The target is TD and POZ domain-containing protein 5 from Trichonephila clavata, possibly just one domain of it.

Target sequence: MGGLPPDEAFSLREDIGSLCCRDVLSDMKLRTNTATIPVHTQILGARSSVFRAMFANDMKEKTQGCVDVTDLDDDTVRRMLLFMYSDKLEDLQWESASQLYAASDKYDIASLRSKCSAILQAKLSPTNACQILSLADAHHDKALKKTIQKHIVKQGETIFSSEEWKLFMKANIHLAAETMHLKWNKD

Starting antibody Fv, numbered sequentially along each chain: VH: QVHLVQSGAEVKEPGSSVTVSCKASGGNFSELNLSWVRQAPGQGLEWMGGIDLKYGTTTSAQRFQGRVTFTADESTTTVYMDLSSLRSDDTAVYYCAREIKIIHIFPPESDTIIFESWGQGTLVTVSS VL: EIVMTQSPATLSLSSGERATLSCRASRSISRHLAWYQQKPGQAPRLLIYDASTRATGFSARFAGSGSGTEFTLTISSLQSEDSAIYYCQQGNELPPLTFGQGTKVEIK

The two are predicted to dock like this:
């Protein structure tokens, strides 16, 4: 005695997802350094204000029929498009989630950025905390930044004596000092 | 656009080796995928192998394994194909070509590989 | 290895006629098929990819169709510059990528 069949509840999302990553009705291509991906400008514009503005006003992309995304690797573009078309995210390691977070911020895909932030928080560990903190700071994500700093302060001596912290201090002394200052104020 | 310019024609003795160069311009060299395809006189096209410049990995068709080597020089944006133990049936025009994937998200995982840009070709003649 | 078979070997037609070239794959390659045009003394040039998507710089006279194992290239109004050898290529199975043996198109 279950609820509604799952297929009825998800058929629109599945139908749209299956249409849009084929060349069927595609009107644009994204290009990485190694790949070309046929896409639909109306879907991208609906999910991203950056793509919406690009397709509404920029004759270069319309004339060429393509958008260069050479700063993204194929895996990141693949995952970003899957999400834009279907709201699906495959299981991510923190490294992939970091790249997808950066892409979602670049293209203003707020729901994807939120999901990537949640994944980064869930996979937070003493060995990746400094890198995720740097990412959050670079993208001006105050909520994520505070969460990571709080985790670092709670770990205390364990993380501050680590090789990762030493490298972090060399790379970003101001962010490291800011984080250590938070520990001082608690005490 | 990536543009590929190859070295000039070569005449070689059986048993010797040849190096064909392919200079790439108009892209990020360190992230290109390049293949080599040959064409014997009056014959069709045969894929030999290639190099993924981002990771420095190479593949080669089974019939050329042990005889072909692919290398690159980032400072000159040039890739090289070295073919050893030449035989008369290695007489052919050798092309370098840029590999591009066409990515299809649905259904999953069957990317299409195409050769988007081609060099002008290098004739290698192995005397009989 | 996927074997690609093209027919006919040679197609001799008058200017303005419709040319139809066939390509058959030994196993299904979905829509992962490309066509190349090669003129005498020149490198191959990408013409069609994904069975039906025309590459930049080719006239709408060139159209590709098909999926699975059977594919067709059509040239709707043959012109003198279309005289060339046309190759199909499967991009589905790696390695090796394989080509058909070619169809030579001639203008009478």
């Amino acid at each position: 005695m279950g609820g509604l069949p799952p297929d009825e509840a998800f058929s629109l999302r599945e139908d749209i997802g299956s249409l849009c990553c084929r060349d069927v009705l595609s009107d644009m291509k994204l290009r990485t350094n190694t790949a070309t991906i046929p896409v639909h400008t109306q879907i991208l514009g609906a999910r991203s204000s950056v793509f919406r503005a690009m397709f509404a006003n920029d004759m270069k992309e319309k004339t060429q029929g393509c958008v260069d995304v050479t700063d993204l690797d194929d895996d990141t573009v693949r995952r970003m498009l899957l999400f834009m078309y279907s709201d699906k995210l495959e299981d991510l390691q923190w490294e992939s989630a970091s790249q997808l977070y950066a892409a979602s911020d670049k293209y203003d895909i707020a729901s994807l950025r939120s999901k990537c932030s949640a994944i980064l928080q869930a996979k937070l560990s003493p060995t990746n905390a400094c890198q995720i903190l740097s990412l959050a700071d670079a993208h001006h994500d105050k909520a994520l930044k505070k969460t990571i700093q709080k985790h670092i302060v709670k770990q205390g001596e364990t993380i501050f004596s680590s090789e990762e912290w030493k490298l972090f201090m060399k790379a970003n002394i101001h962010l490291a000092a800011e984080t250590m200052h938070l520990k001082w104020n608690k005490d | 656009q990536v543009h590929l310019v190859q070295s000039g024609a070569e005449v070689k003795e059986p048993g010797s080796s040849v190096t064909v160069s392919c200079k790439a311009s108009g892209g990020n060299f360190s992230e290109l995928n390049l293949s080599w395809v040959r064409q014997a006189p009056g014959q069709g096209l045969e894929w030999m192998g290639g190099i993924d410049l981002k990771y420095g990995t190479t593949t080669s068709a089974q019939r050329f394994q042990g005889r072909v080597t692919f290398t690159a020089d980032e400072s000159t944006t040039t890739v090289y194909m070295d073919l050893s133990s030449l035989r008369s049936d290695d007489t052919a025009v050798y092309y370098c070509a840029r590999e591009i994937k066409i990515i299809h998200i649905f259904p999953p995982e069957s990317d299409t590989i195409i050769f988007e840009s081609w060099g002008q070709g290098t004739l290698v003649t192995v005397s009989s | 290895e996927i074997v690609m078979t093209q027919s006919p070997a040679t197609l001799s037609l008058s200017s303005g006629e419709r040319a139809t070239l066939s390509c058959r794959a030994s196993r299904s390659i979905s829509r992962h098929l490309a066509w190349y045009q090669q003129k005498p003394g020149q490198a191959p040039r990408l013409l069609i990819y994904d069975a039906s998507t025309r590459a930049t710089g080719f006239s709408a006279r060139f159209a590709g169709s098909g999926s699975g194992t059977e594919f067709t290239l059509t040239i709707s109004s043959l012109q003198s510059e279309d005289s060339a050898i046309y190759y199909c290529q499967q991009g589905n199975e790696l390695p090796p990528l394989t080509f058909g043996q070619g169809t030579k198109v001639e203008i009478k």

All structures and changes in binding described here are computed predictions, and none has been checked by experiment.

## Candidate 1

We begin with heavy-chain Asn28 to Pro in CDR-H1 and Ile102 to Val in CDR-H3. Asn28 only grazes target Asn33, and Ile102 brushes target Thr36 and Pro38.

The pair ranks better and becomes the running best. Pro28 now rests against Asn33 and Val102 against Thr36. A closer fit may outweigh the loss of some other CDR-H3 contacts, though we cannot credit either substitution alone.

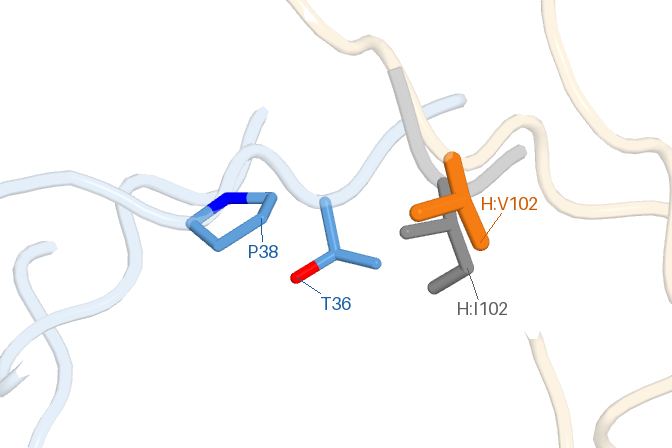
Heavy-chain Ile102 to Val beside target Thr36 and Pro38, with the old side chain gray, the new one orange and the target blue. Only one of the repeated predictions is pictured each time, with dashes for its possible hydrogen bonds; the text follows the consensus of the predictions, so the two can differ.

## Candidate 2

Next come heavy-chain Ile100 to Gln and Val102 to Ser. Ile100 lies against target Thr34 and Ala35, and Val102 against Thr36.

Computed binding drops sharply, and no reliable pose emerges. Both replacements are polar, so this stretch may need nonpolar packing.

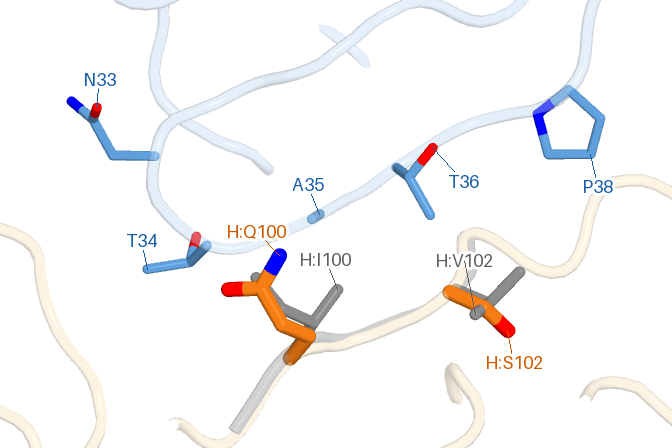
Heavy-chain Ile100 to Gln and Val102 to Ser, overlaid on the earlier pose near target Thr34, Ala35 and Thr36.

## Candidate 3

In the light chain, we take His32 to Trp and Thr53 to Arg. His32 has no stable target contact, while Thr53 hydrogen-bonds to target Asp23.

This ranks far worse, with the binding geometry unresolved. Arginine could in principle pair with Asp23, but either larger side chain might crowd its surroundings.

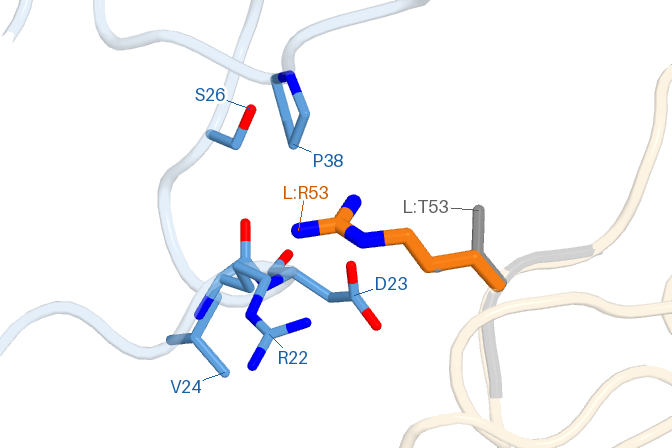
Light-chain Thr53 to Arg, overlaid on the earlier pose near target Arg22 and Asp23.

## Candidate 4

Now we try heavy-chain Glu31 to Met and Val102 to Ile. Glu31 leans on target Asn33, and Val102 on Thr36.

Predicted binding is much weaker, and the antibody cannot be placed with confidence. The starting design accommodated Ile102, which casts some suspicion on methionine beside the polar Asn33.

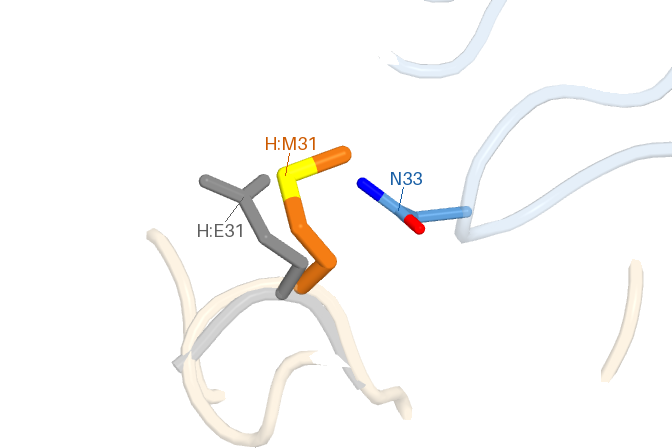
Heavy-chain Glu31 to Met, overlaid on the earlier pose near target Asn33.

## Candidate 5

Here heavy-chain Glu31 to Asn joins Asp111 to Trp. Glu31 touches target Asn33, and Asp111, in CDR-H3, forms a salt bridge with target Arg78.

The combination is predicted to be very harmful and yields no dependable pose. Tryptophan cannot make that salt bridge, a plausible cause.

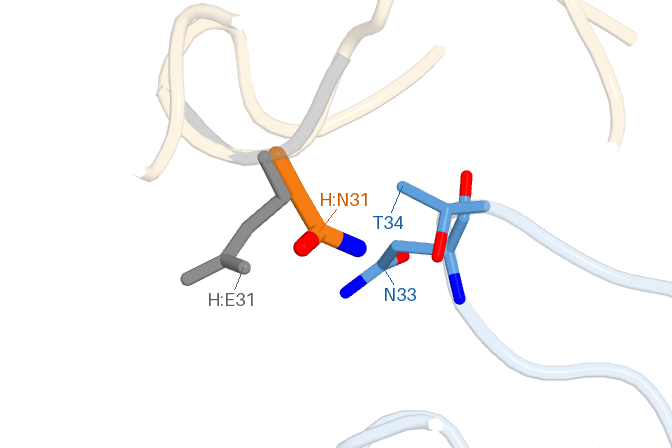
Heavy-chain Glu31 to Asn, overlaid on the earlier pose near target Asn33 and Thr34.

## Candidate 6

The substitutions are heavy-chain Asn33 to Asp and Ile103 to Leu. The antibody's Asn33 skims target Thr34. Ile103 nestles among target Ala35, Ile37, Asp74 and Arg78, and shares a backbone hydrogen bond with Thr36.

Computed binding falls steeply, leaving the pose uncertain. Leucine's different branching may fit poorly, or the added charge may be responsible.

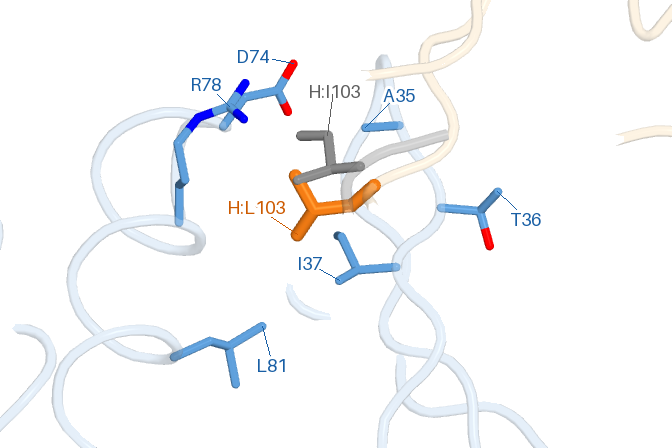
Heavy-chain Ile103 to Leu, overlaid on the earlier pose near target Ala35, Ile37, Asp74 and Arg78.

## Candidate 7

Consider heavy-chain Ile103 to Met with Ile105 to Val. Ile103 sits between the target's Thr36 strand and its Asp74 helix. Ile105 meets Arg78, Leu81 and Leu82 on that helix.

Predicted binding is stronger, so this becomes the running best. Both residues keep their partners, while heavy-chain Glu109 loses a salt bridge to target Arg22 and light-chain Thr53 loses its bond to target Asp23. The contacts do not explain the gain, though flexible methionine and compact valine may fit more comfortably.

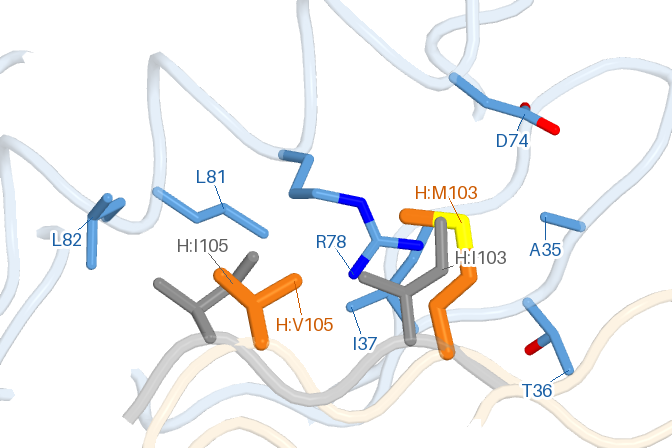
Heavy-chain Ile103 to Met and Ile105 to Val among target Ile37, Arg78, Leu81 and Leu82.

## Candidate 8

We turn to heavy-chain Phe106 to Met and light-chain Arg31 to Pro. In the running best, Phe106 contacts target Gly17, Tyr85 and Ser86, while Arg31 just reaches target Asp23.

This candidate ranks worse. Met106 keeps Gly17 but trades Tyr85 and Ser86 for Cys20, Cys21 and Leu82, and Pro31 makes no lasting contact. Losing the aromatic ring beside Tyr85 may be the cost.

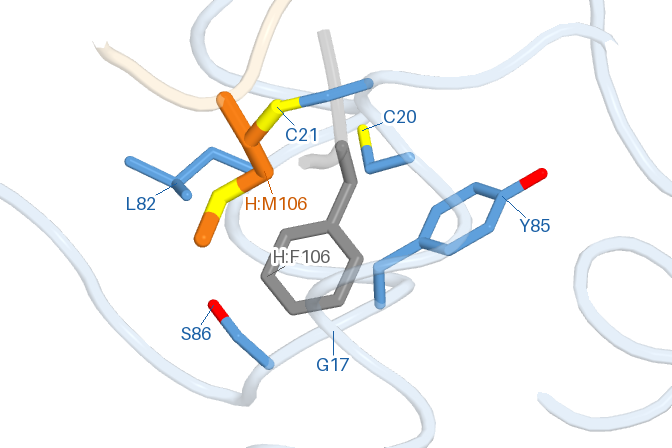
Heavy-chain Phe106 to Met among target Gly17, Cys20, Cys21, Leu82 and Tyr85.

## Candidate 9

Now take heavy-chain Glu31 to Asp and Phe106 to Leu. Glu31 touches and hydrogen-bonds to target Asn33, and Phe106 lies against target Gly17, Tyr85 and Ser86.

Computed binding goes down. Asp31 preserves both interactions, but Leu106 leaves Tyr85 and Ser86 for Cys20 and Leu82. That echoes methionine and suggests that hydrophobicity alone is not enough here.

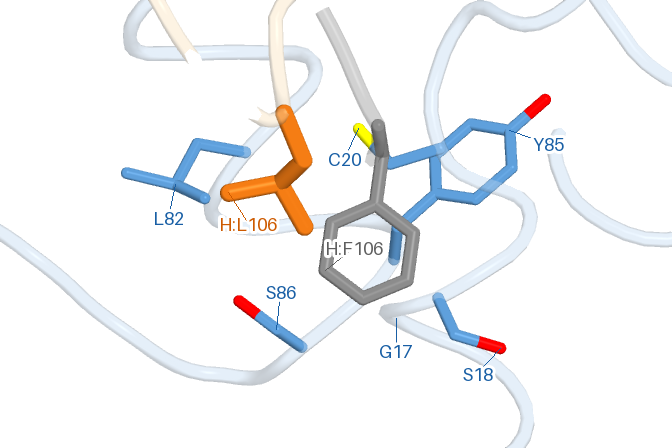
Heavy-chain Phe106 to Leu among target Gly17, Cys20, Leu82 and Tyr85.

## Candidate 10

This one combines heavy-chain Phe106 to Trp and Asp111 to Trp. Phe106 touches target Gly17, Tyr85 and Ser86, and Asp111 pairs with target Arg78.

It ranks far worse, without a trustworthy pose. Both candidates carrying Trp111 end this way, which points toward the lost salt bridge and leaves Trp106 hard to judge.

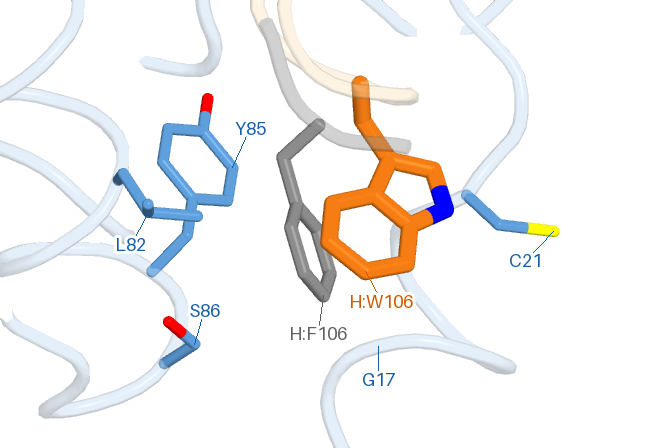
Heavy-chain Phe106 to Trp, overlaid on the earlier pose near target Gly17, Tyr85 and Ser86.

## Candidate 11

Next are heavy-chain Lys54 to His and light-chain Asp50 to Ser. Lys54 grazes target Asp73, while Asp50 sits near the similarly charged target Asp23.

Predicted binding is far weaker, and no clear pose is found. Removing a repulsion ought to help, so the contacts offer little explanation, unless Lys54's attraction to Asp73 matters more than it appears to.

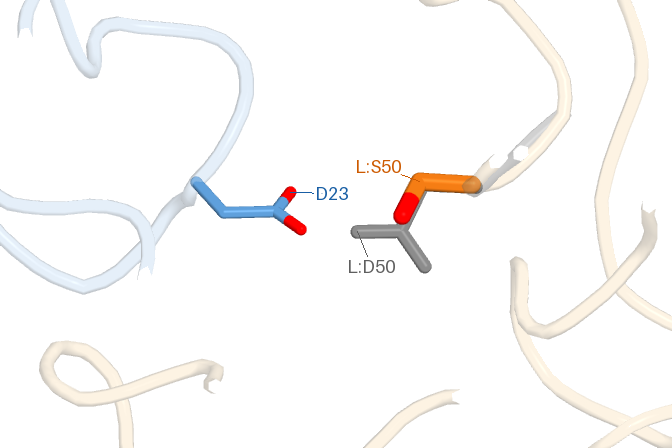
Light-chain Asp50 to Ser, overlaid on the earlier pose near target Asp23.

## Candidate 12

We now have heavy-chain Lys101 to Ser and Val105 to Trp. Lys101 forms a salt bridge with target Asp74, rests on Ala35, and makes backbone hydrogen bonds with Thr34 and Thr36. Val105 touches target Arg78, Leu81 and Leu82.

The prediction is that this is very harmful, and the pose is unreliable. Serine gives up the salt bridge, and tryptophan may be too large for valine's space.

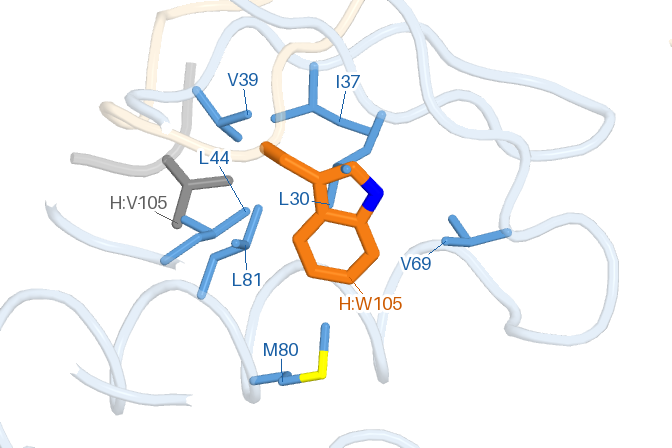
Heavy-chain Val105 to Trp, overlaid on the earlier pose near target Ile37, Met80 and Leu81.

## Candidate 13

Here we make heavy-chain Ile100 to Leu and Lys101 to Glu. Ile100 lies along target Thr34, Ala35 and Thr36, and Lys101 pairs with target Asp74.

Computed binding plunges, with no convincing pose. The charge reversal is the likelier cause, since it would put one acid beside another.

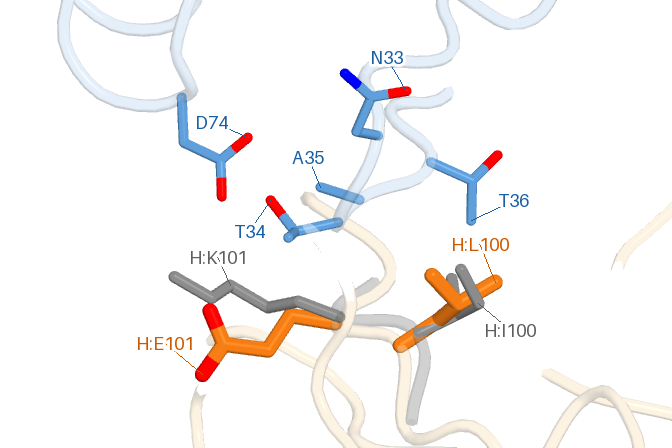
Heavy-chain Ile100 to Leu and Lys101 to Glu, overlaid on the earlier pose near target Ala35, Thr36 and Asp74.

## Candidate 14

Heavy-chain Glu31 to Lys comes with light-chain Tyr49 to Trp, a framework substitution. Glu31 hydrogen-bonds to target Asn33, and Tyr49 lightly touches target Lys29 and Thr36.

The pair ranks better and becomes the running best. Lys31 stays against Asn33 without the hydrogen bond, while Trp49 covers Lys29, Thr36 and Pro38. Light-chain Asp50 is also no longer close to target Asp23. The broader ring probably contributes, though it is never tested alone.

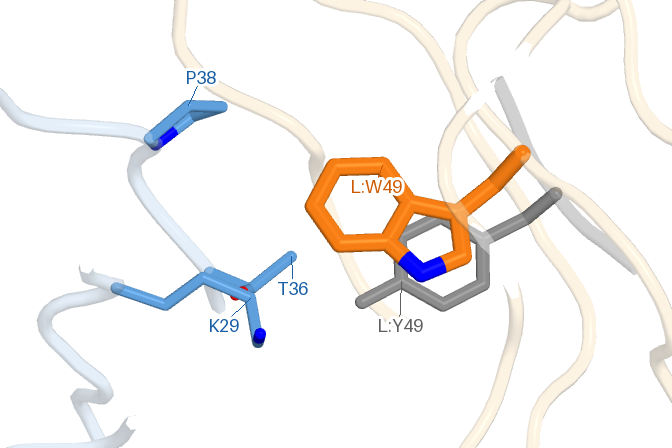
Light-chain Tyr49 to Trp beside target Lys29, Thr36 and Pro38.

## Candidate 15

We try heavy-chain Lys101 to Arg and Val102 to Ile. Lys101 pairs with target Asp74 close to the positive Arg78, and Val102 rests on target Thr36.

Predicted binding is much weaker. Arg101 keeps lysine's contacts, but Ile102 only brushes Thr36. Heavy-chain Ile100 also leaves Thr36, heavy-chain Glu116 loses its salt bridge to target Arg31, and light-chain Asp50 again nears target Asp23. The larger side chains may push the loop out of position.

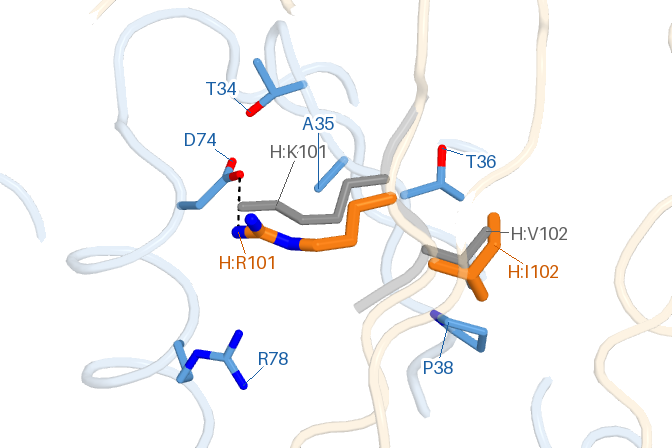
Heavy-chain Lys101 to Arg and Val102 to Ile near target Thr36, Asp74 and Arg78.

## What the target wants

The best design overall is candidate 14, which ranks far better than the start and has a moderately confident predicted interface. It carries heavy-chain Pro28, Lys31, Val102, Met103 and Val105, plus light-chain Trp49.

Final sequence: VH: QVHLVQSGAEVKEPGSSVTVSCKASGGPFSKLNLSWVRQAPGQGLEWMGGIDLKYGTTTSAQRFQGRVTFTADESTTTVYMDLSSLRSDDTAVYYCAREIKVMHVFPPESDTIIFESWGQGTLVTVSS VL: EIVMTQSPATLSLSSGERATLSCRASRSISRHLAWYQQKPGQAPRLLIWDASTRATGFSARFAGSGSGTEFTLTISSLQSEDSAIYYCQQGNELPPLTFGQGTKVEIK

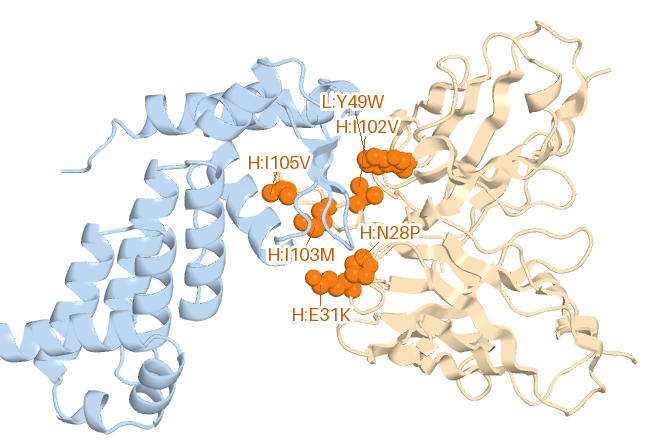
The final complex, with the target pale blue, the binder pale orange and side chains that differ from the start as orange spheres.

The predictions favor an interface carried by CDR-H3, with the backbone of heavy-chain positions 101 and 103 bonded to target Thr34 and Thr36. They favor nonpolar heavy-chain side chains around it: isoleucine at 100, small valines at 102 and 105, flexible methionine at 103, and phenylalanine at 106 facing target Tyr85. Heavy-chain Lys101, Asp111 and Glu116 supply opposite charges for target Asp74, Arg78 and Arg31, while light-chain Trp49 offers a broad ring to the target's strands.

In the heavy chain, the predictions argue against polar residues at 100 and 102, extra bulk at 102 or 105, nonaromatic replacements at 106, and replacing Lys101 or Asp111. Because every substitution comes with a partner, each of these preferences remains an inference.